Engineer: The target is a Roadblock/LC7 domain-containing protein from Hymenobacter: MSAATSQPEKVIQLIKAELPGLRVVAAIDVASGKCLASYCRPRAPAAEWVAEHHATTVRQQQLALQAWPGRPEQLTDMLIPMRRHLHLLRVARKGEWFVYLAVKADELSLALAREVLRMAMKRAGC

The starting binder is an antibody Fv, numbered sequentially along each chain: VH: EVQLQQSGPELVKPGASVKVSCKASGYSLGGTATYWVKQNHGESLEWIAYINIYSGKAFYNQKFQGKATVTLDKSSSTAFMHLNSLTSEDSAVYYCARTRLFVLFWGQGTLVTVSA VL: QAVVTQESALTTSPGETVTLTCRSSTGAEEDRTTINWVQEKPDHLFSGLIGVVDLKAPGVPARFSGSLTGDKAVLTITGAQTEDEAIYFCALRLSKRFVFGGGTKLTVL

Backbone model:
């Protein structure tokens, strides 16, 4: 039973199957910055390097949100379009880990990339 | 959901070319690509090609390099596959398929018969 | 170079439970998680049944289910019906391409 694909691994496989312009996808623990699962194309940055930097970004954004008065909101997505790539991340429902991906900007729209990431996480139970 | 309508059957002579169309309708936001598949007379399936519906970039099974050319008309949501220099071994049913949120949707198939 | 293997034929009866299996030559877990099931009914009518091991397509009857067991993907038909007589293909989706199994011809007598 538990030899089955973990939630992080299932998300990675769904993203790989659906996004042919994918450069990097990683599931990252927010607190530790450890890469739980990943896929990188050849000559893409190492997933571990990406994981550490993006976990720091997520933690800082979560801290910033805690500073808002009233009832706290939780970070869901960050969308970072650039000239040649689309970078996105989505935080799992419980906030303990997130999925980050980078895809070539000429292979799909930002809207479709976001929808694929959202649905992959939903289908994996997160 | 997504419906894929393919062009009708073709009966052609050896050496001829055919162009198979695959029009998406019903729900225009689909997956990222259209796949082309050949069903051989032994009922086996073979992947031919892929075309990204956003960029128009194509990727081919090496076996079909030079035989098949796939293209896209974004304005009509129609993908095309051109098969050249046909022989009897090209007689088959050809399918287009597209993913929508991890599930496959198939065209109805196009029978190509190459007969002397 | 992945090779996908399926039973060539199976026979069942209405009301029985039947399982179809699909194995990749590499046996890698990522191969198993990218398995799709496709049904071909008479006159070349293709329908996607299952995506990503266990995700049922819209409109697929409840008697169809997908799972992983050990080193293979499994399609289960619980309470087979005569209209389930068809050829079932297992398809491994690898980024921009597919690798198909040879198909299992299911006969329901």
């Amino acid at each position: 039973m538990s030899a089955a694909t973990s939630q992080p691994e299932k998300v990675i496989q769904l993203i790989k199957a659906e996004l042919p312009g994918l450069r990097v996808v990683a599931a990252i623990d927010v607190a530790s910055g450890k890469c739980l699962a990943s896929y990188c194309r050849p000559r893409a940055p190492a997933a571990e390097w990406v994981a550490e930097h993006h976990a720091t970004t997520v933690r800082q954004q979560q801290l910033a949100l805690q500073a808002w008065p009233g009832r706290p909101e939780q970070l869901t997505d960050m969308l970072i379009p650039m000239r040649r790539h689309l970078h996105l991340l989505r935080v799992a429902r419980k906030g303990e880990w997130f999925v980050y991906l980078a895809v070539k900007a000429d292979e799909l729209s930002l809207a479709l990339a976001r929808e694929v990431l959202r649905m992959a996480m939903k289908r994996a139970g997160c | 959901e997504v419906q894929l309508q393919q062009s009708g059957p073709e009966l052609v002579k050896p050496g001829a070319s055919v162009k198979v169309s695959c029009k998406a309708s019903g729900y225009s936001l689909g997956g990222t690509a259209t796949y082309w598949v050949k069903q051989n007379h032994g009922e086996s399936l073979e992947w031919i090609a892929y075309i990204n519906i956003y960029s128009g970039k194509a990727f081919y099974n090496q076996k079909f390099q030079g035989k098949a050319t796939v293209t896209l008309d974004k304005s009509s949501s129609t993908a095309f596959m051109h098969l050249n220099s046909l022989t009897s071994e090209d007689s088959a049913v050809y399918y287009c398929a597209r993913t929508r949120l991890f599930v496959l949707f198939w065209g109805q198939g196009t029978l190509v018969t190459v007969s002397a | 170079q992945a090779v996908v293997t399926q039973e060539s034929a199976l026979t069942t009866s209405p009301g029985e439970t039947v399982t179809l299996t699909c194995r990749s030559s590499t046996g890698a877990e990522e191969d198993r998680t990218t398995i799709n099931w496709v049904q071909e009914k008479p006159d070349h009518l293709f329908s996607g049944l299952i995506g990503v091991v266990d995700l049922k397509a819209p409109g697929v009857p409840a008697r169809f289910s997908g799972s992983l067991t050990g080193d293979k993907a499994v399609l289960t038909i619980t309470g087979a019906q005569t209209e389930d007589e068809a050829i079932y293909f297992c398809a491994l989706r690898l980024s921009k391409r597919f690798v198909f199994g040879g198909g299992t011809k299911l006969t329901v007598l």

What is the site like?

Analyst: It spans target helices carrying Lys10, Glu18, Met119 and Arg123, plus loops at Pro20 and from Lys104 to Ser109. All structures and binding effects here are computed estimates, untested by experiment.

Engineer: Call the best design at each point the template. Heavy-chain Ala33, in CDR-H1, has no steady target contact. What happens to affinity with Ala33Tyr?

Analyst: Predicted affinity rises, and this mutant becomes the template. The tyrosine rests against target Pro20. Aromatic rings pair well with proline, which probably outweighs the loss of a salt bridge between heavy-chain Lys57 and target Glu107.

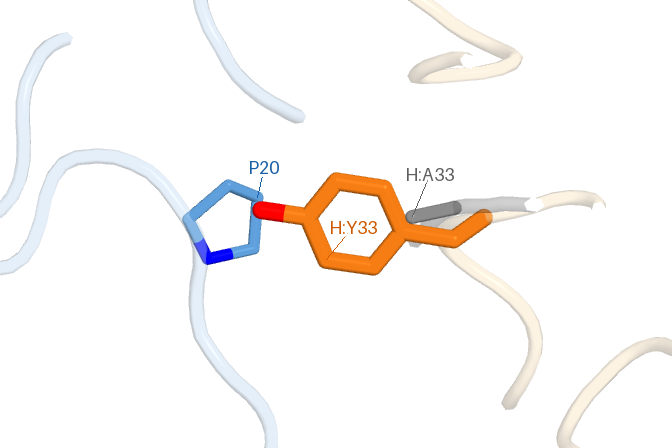
Heavy-chain Ala33Tyr, with the old side chain gray, the new one orange and target Pro20 blue. Dashes in these pictures mark polar contacts in a single prediction; some don't hold up in repeat predictions, and the text doesn't count them.

Engineer: Heavy-chain Gly30 grazes target Leu112. Where does Gly30Phe land relative to the template?

Analyst: On par in the predictions, so it is not kept. The ring lies against target Leu112 and Glu115, and the light chain gains contacts too, without evident benefit.

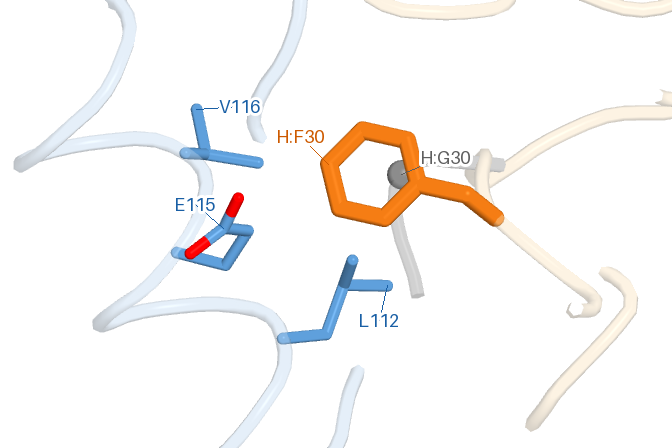
Heavy-chain Gly30Phe with target Leu112, Glu115 and Val116.

Engineer: Light-chain Leu55, in CDR-L2, leans on target Arg123. Is Leu55Val an upgrade?

Analyst: Yes, a predicted upgrade, and it carries forward. Valine still meets Arg123, which heavy-chain Phe102 now reaches too, and heavy-chain Leu101 gains a backbone hydrogen bond to target Glu18. Some other contacts disappear, but the shorter side chain may let CDR-H3 settle closer.

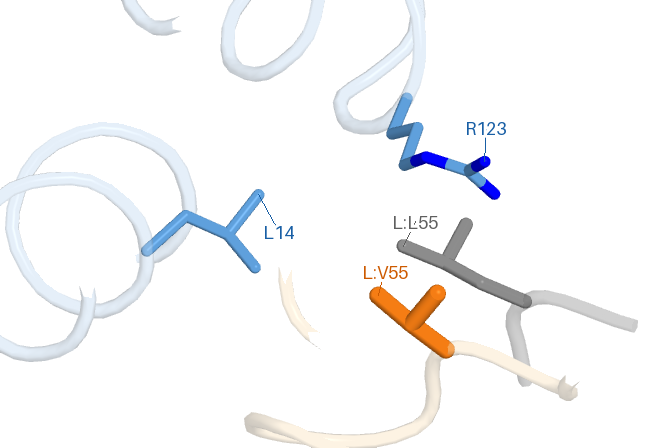
Light-chain Leu55Val with target Leu14 and Arg123.

Engineer: In CDR-H2, heavy-chain Asn52 hydrogen-bonds to target Glu107 and its backbone, while heavy-chain Lys57 now lacks a steady partner. What do Asn52Ile and Lys57Arg together do to affinity?

Analyst: Modeled affinity rises, and both join the template. Isoleucine packs against target Pro20. Arginine forms a salt bridge with Glu107, despite the target's positive Lys104 nearby, and heavy-chain Ser55 gains a hydrogen bond to that glutamate. Nonpolar packing and charge pairing may both help, but their contributions cannot be separated.

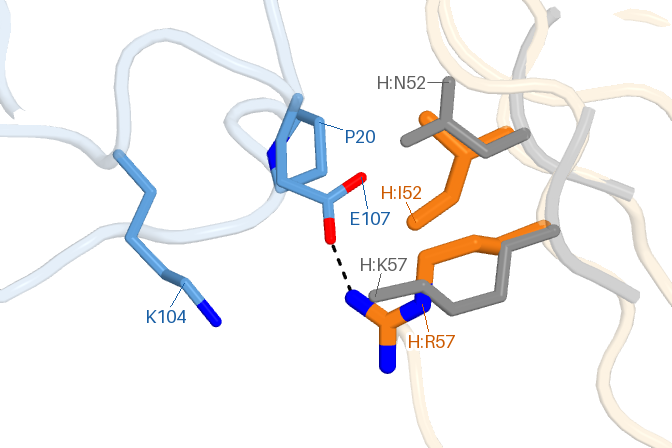
Heavy-chain Asn52Ile and Lys57Arg with target Pro20, Lys104 and Glu107.

Engineer: Heavy-chain Thr34 makes no lasting contact with the target. Where does Thr34Ser land?

Analyst: Level with the template, by prediction, so threonine stays. Serine finds no partner either, which may be why losing the methyl group matters little.

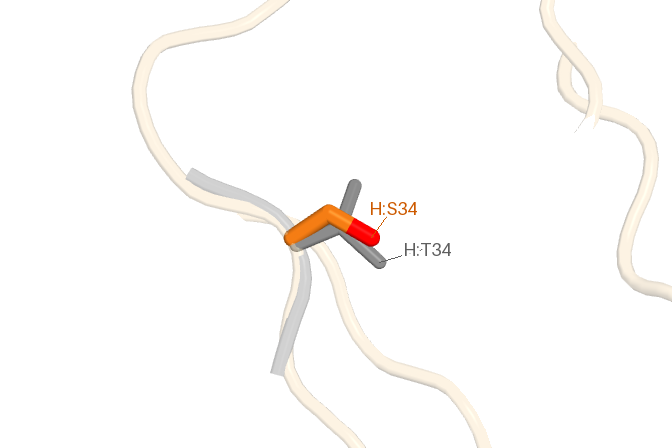
Heavy-chain Thr34Ser, with no target residue close enough to draw.

Engineer: Heavy-chain Tyr54 lies along the target loop from Asp106 to Ser109. Is Tyr54Asp an upgrade?

Analyst: No, a predicted downgrade. Aspartate touches target Leu108 and hydrogen-bonds to Ser109, but no longer covers Asp106 or Glu107, and heavy-chain Ser55 loses its hydrogen bond. A small, negative side chain probably suits this acidic loop poorly.

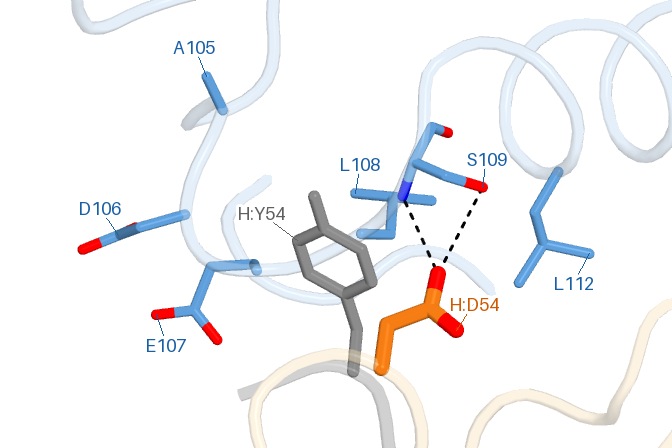
Heavy-chain Tyr54Asp with target Ala105 through Ser109 and Leu112.

Engineer: With tyrosine back along that loop, how does affinity respond to heavy-chain Tyr54Trp?

Analyst: It is expected to fall. Tryptophan touches the same residues, so the contacts don't explain the drop. Its bulk or the missing hydroxyl might matter.

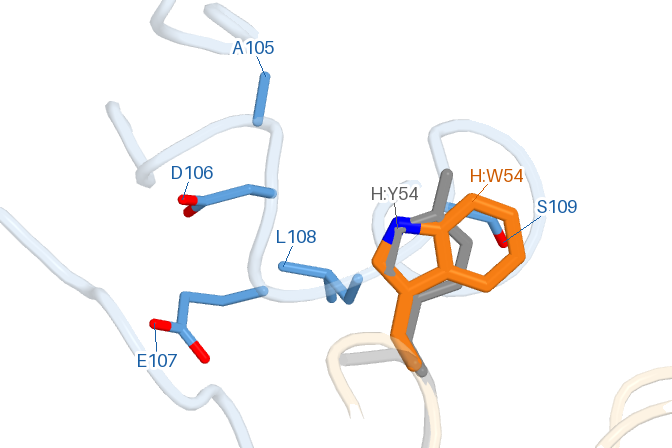
Heavy-chain Tyr54Trp with target Ala105 through Ser109.

Engineer: Heavy-chain Ser55 hydrogen-bonds to target Glu107. Where does Ser55Tyr stand against the template?

Analyst: Below it in predicted binding. Tyrosine only skims target Asp106 and Glu107, and both the hydrogen bond and heavy-chain Arg57's salt bridge vanish. The large ring likely disrupts the polar arrangement around the glutamate.

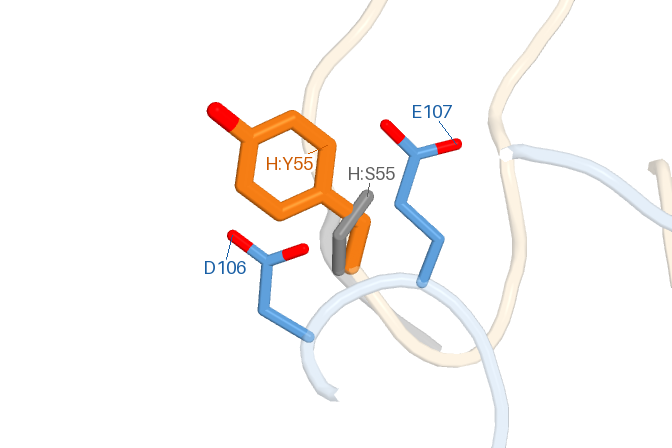
Heavy-chain Ser55Tyr with target Asp106 and Glu107.

Engineer: Light-chain Leu94, in CDR-L3, has no stable contact with the target. Does Leu94Ser improve on the template?

Analyst: No, it is modeled as a sideways move and set aside. Serine doesn't engage the target either, so this position seems to contribute little.

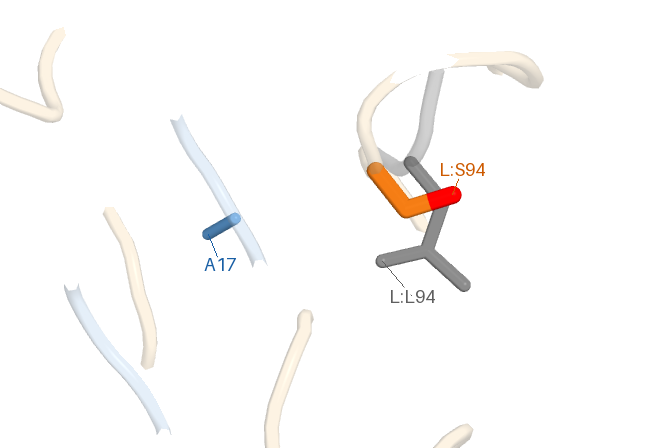
Light-chain Leu94Ser with target Ala17.

Engineer: Heavy-chain Thr99, in CDR-H3, just brushes target Glu18. What happens to affinity with Thr99Arg?

Analyst: Computed affinity holds steady, and the template is unchanged. Arginine forms a salt bridge with Glu18, and heavy-chain Arg100 gains one with target Glu115. The cost of stripping water from those charges may cancel their attraction.

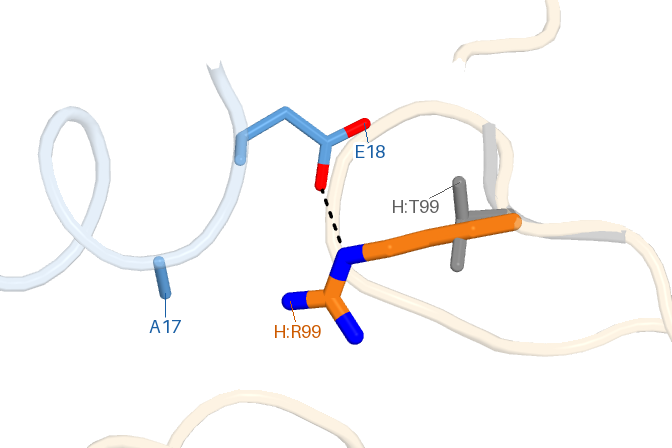
Heavy-chain Thr99Arg with target Ala17 and Glu18.

Engineer: Heavy-chain Thr32 sits against target Glu18 and Pro20, hydrogen-bonding to the glutamate that heavy-chain Thr99 brushes. Where does a mutant combining Thr32Val and Thr99Arg land?

Analyst: Below the template, the predictions say. The same salt bridges appear, and valine adds contact with target Leu112 but cannot make the hydrogen bond. Since Thr99Arg alone is neutral, losing the hydroxyl at heavy-chain position 32 is the likely cause.

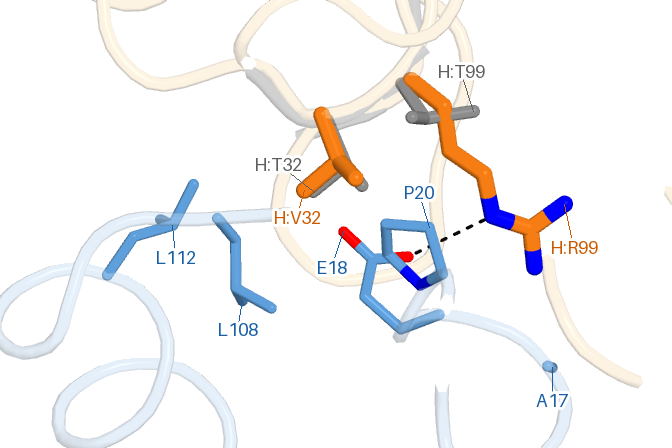
Heavy-chain Thr32Val and Thr99Arg with target Glu18, Pro20 and Leu112.

Engineer: Heavy-chain Gly30 still grazes target Leu112, and light-chain Lys96 has no steady partner. Is heavy-chain Gly30Phe with light-chain Lys96Asn an upgrade?

Analyst: No, a computed downgrade. Phenylalanine hardly reaches Leu112 this time, and asparagine only brushes target Ala17. Gly30Phe is neutral on an earlier template, but that doesn't isolate either replacement here, and the contacts offer no clear explanation.

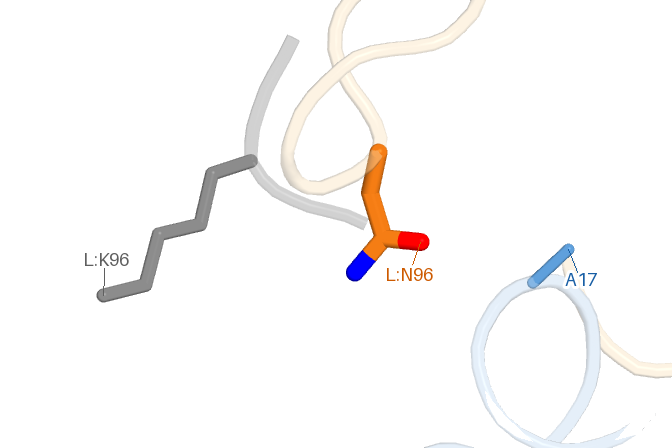
Light-chain Lys96Asn with target Ala17.

Engineer: Heavy-chain Ile52 rests on target Pro20. What does Ile52Leu do to affinity?

Analyst: Predicted affinity falls. Leucine still meets Pro20, so the contacts leave the cause unclear. Isoleucine branches nearer the backbone and may fit this spot more snugly.

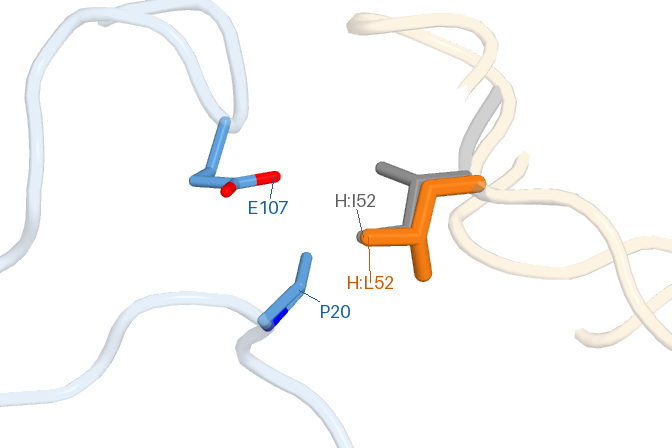
Heavy-chain Ile52Leu with target Pro20 and Glu107.

Engineer: Heavy-chain Tyr54 covers target Asp106 through Ser109. Where does Tyr54Ile land?

Analyst: Far below the template in modeled binding. Isoleucine reaches only target Glu107 and Leu108. Taken with aspartate and tryptophan, this suggests the loop prefers a flat ring of tyrosine's size, perhaps with its polar tip.

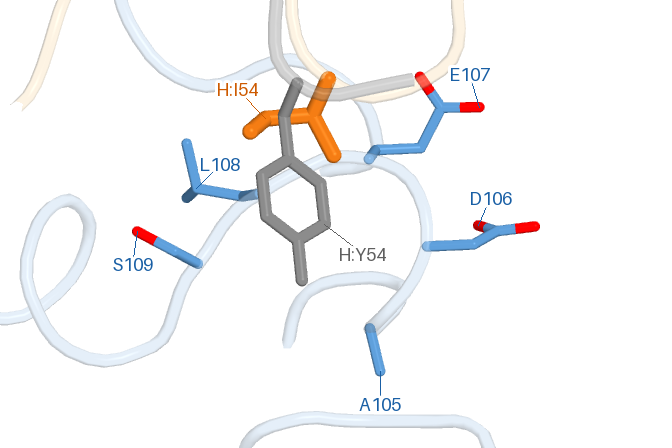
Heavy-chain Tyr54Ile with target Ala105 through Ser109.

Engineer: Which design is best overall?

Analyst: The one carrying heavy-chain Ala33Tyr, Asn52Ile and Lys57Arg with light-chain Leu55Val. It is predicted to bind far better than the start, with moderate confidence in its modeled interface.

Its sequence is: VH: EVQLQQSGPELVKPGASVKVSCKASGYSLGGTYTYWVKQNHGESLEWIAYIIIYSGRAFYNQKFQGKATVTLDKSSSTAFMHLNSLTSEDSAVYYCARTRLFVLFWGQGTLVTVSA VL: QAVVTQESALTTSPGETVTLTCRSSTGAEEDRTTINWVQEKPDHLFSGLIGVVDVKAPGVPARFSGSLTGDKAVLTITGAQTEDEAIYFCALRLSKRFVFGGGTKLTVL

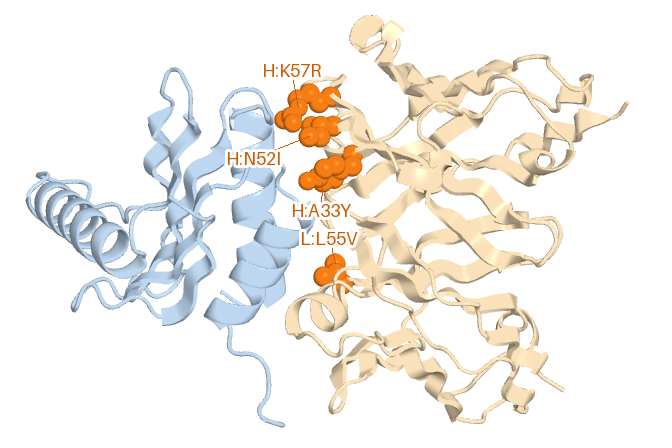
The final complex, with the target pale blue, the binder pale orange and side chains that differ from the start as orange spheres.

Engineer: What does this target want from a binder?

Analyst: Around target Pro20, the predictions favor close packing by tyrosine at heavy-chain 33 and isoleucine at 52. Along the acidic loop they favor heavy-chain Tyr54, with small, polar Ser55 and positive Arg57 holding target Glu107.

On the helices, the favored design meets target Glu18 with heavy-chain Thr32's hydroxyl, the CDR-H3 backbone and light-chain Arg93, and sets compact light-chain Val55 against target Arg123. Nonpolar heavy-chain Leu101 and Phe102 cover target Val116 and Met119, while light-chain Asp54 pairs with target Lys10, though no mutant probes those pairings.

The predictions argue against swapping heavy-chain Ile52 or Tyr54 even for similar residues, putting a bulky ring at heavy-chain 55 and, probably, removing the hydroxyl at heavy-chain 32. Extra contacts or salt bridges alone do not guarantee a predicted gain.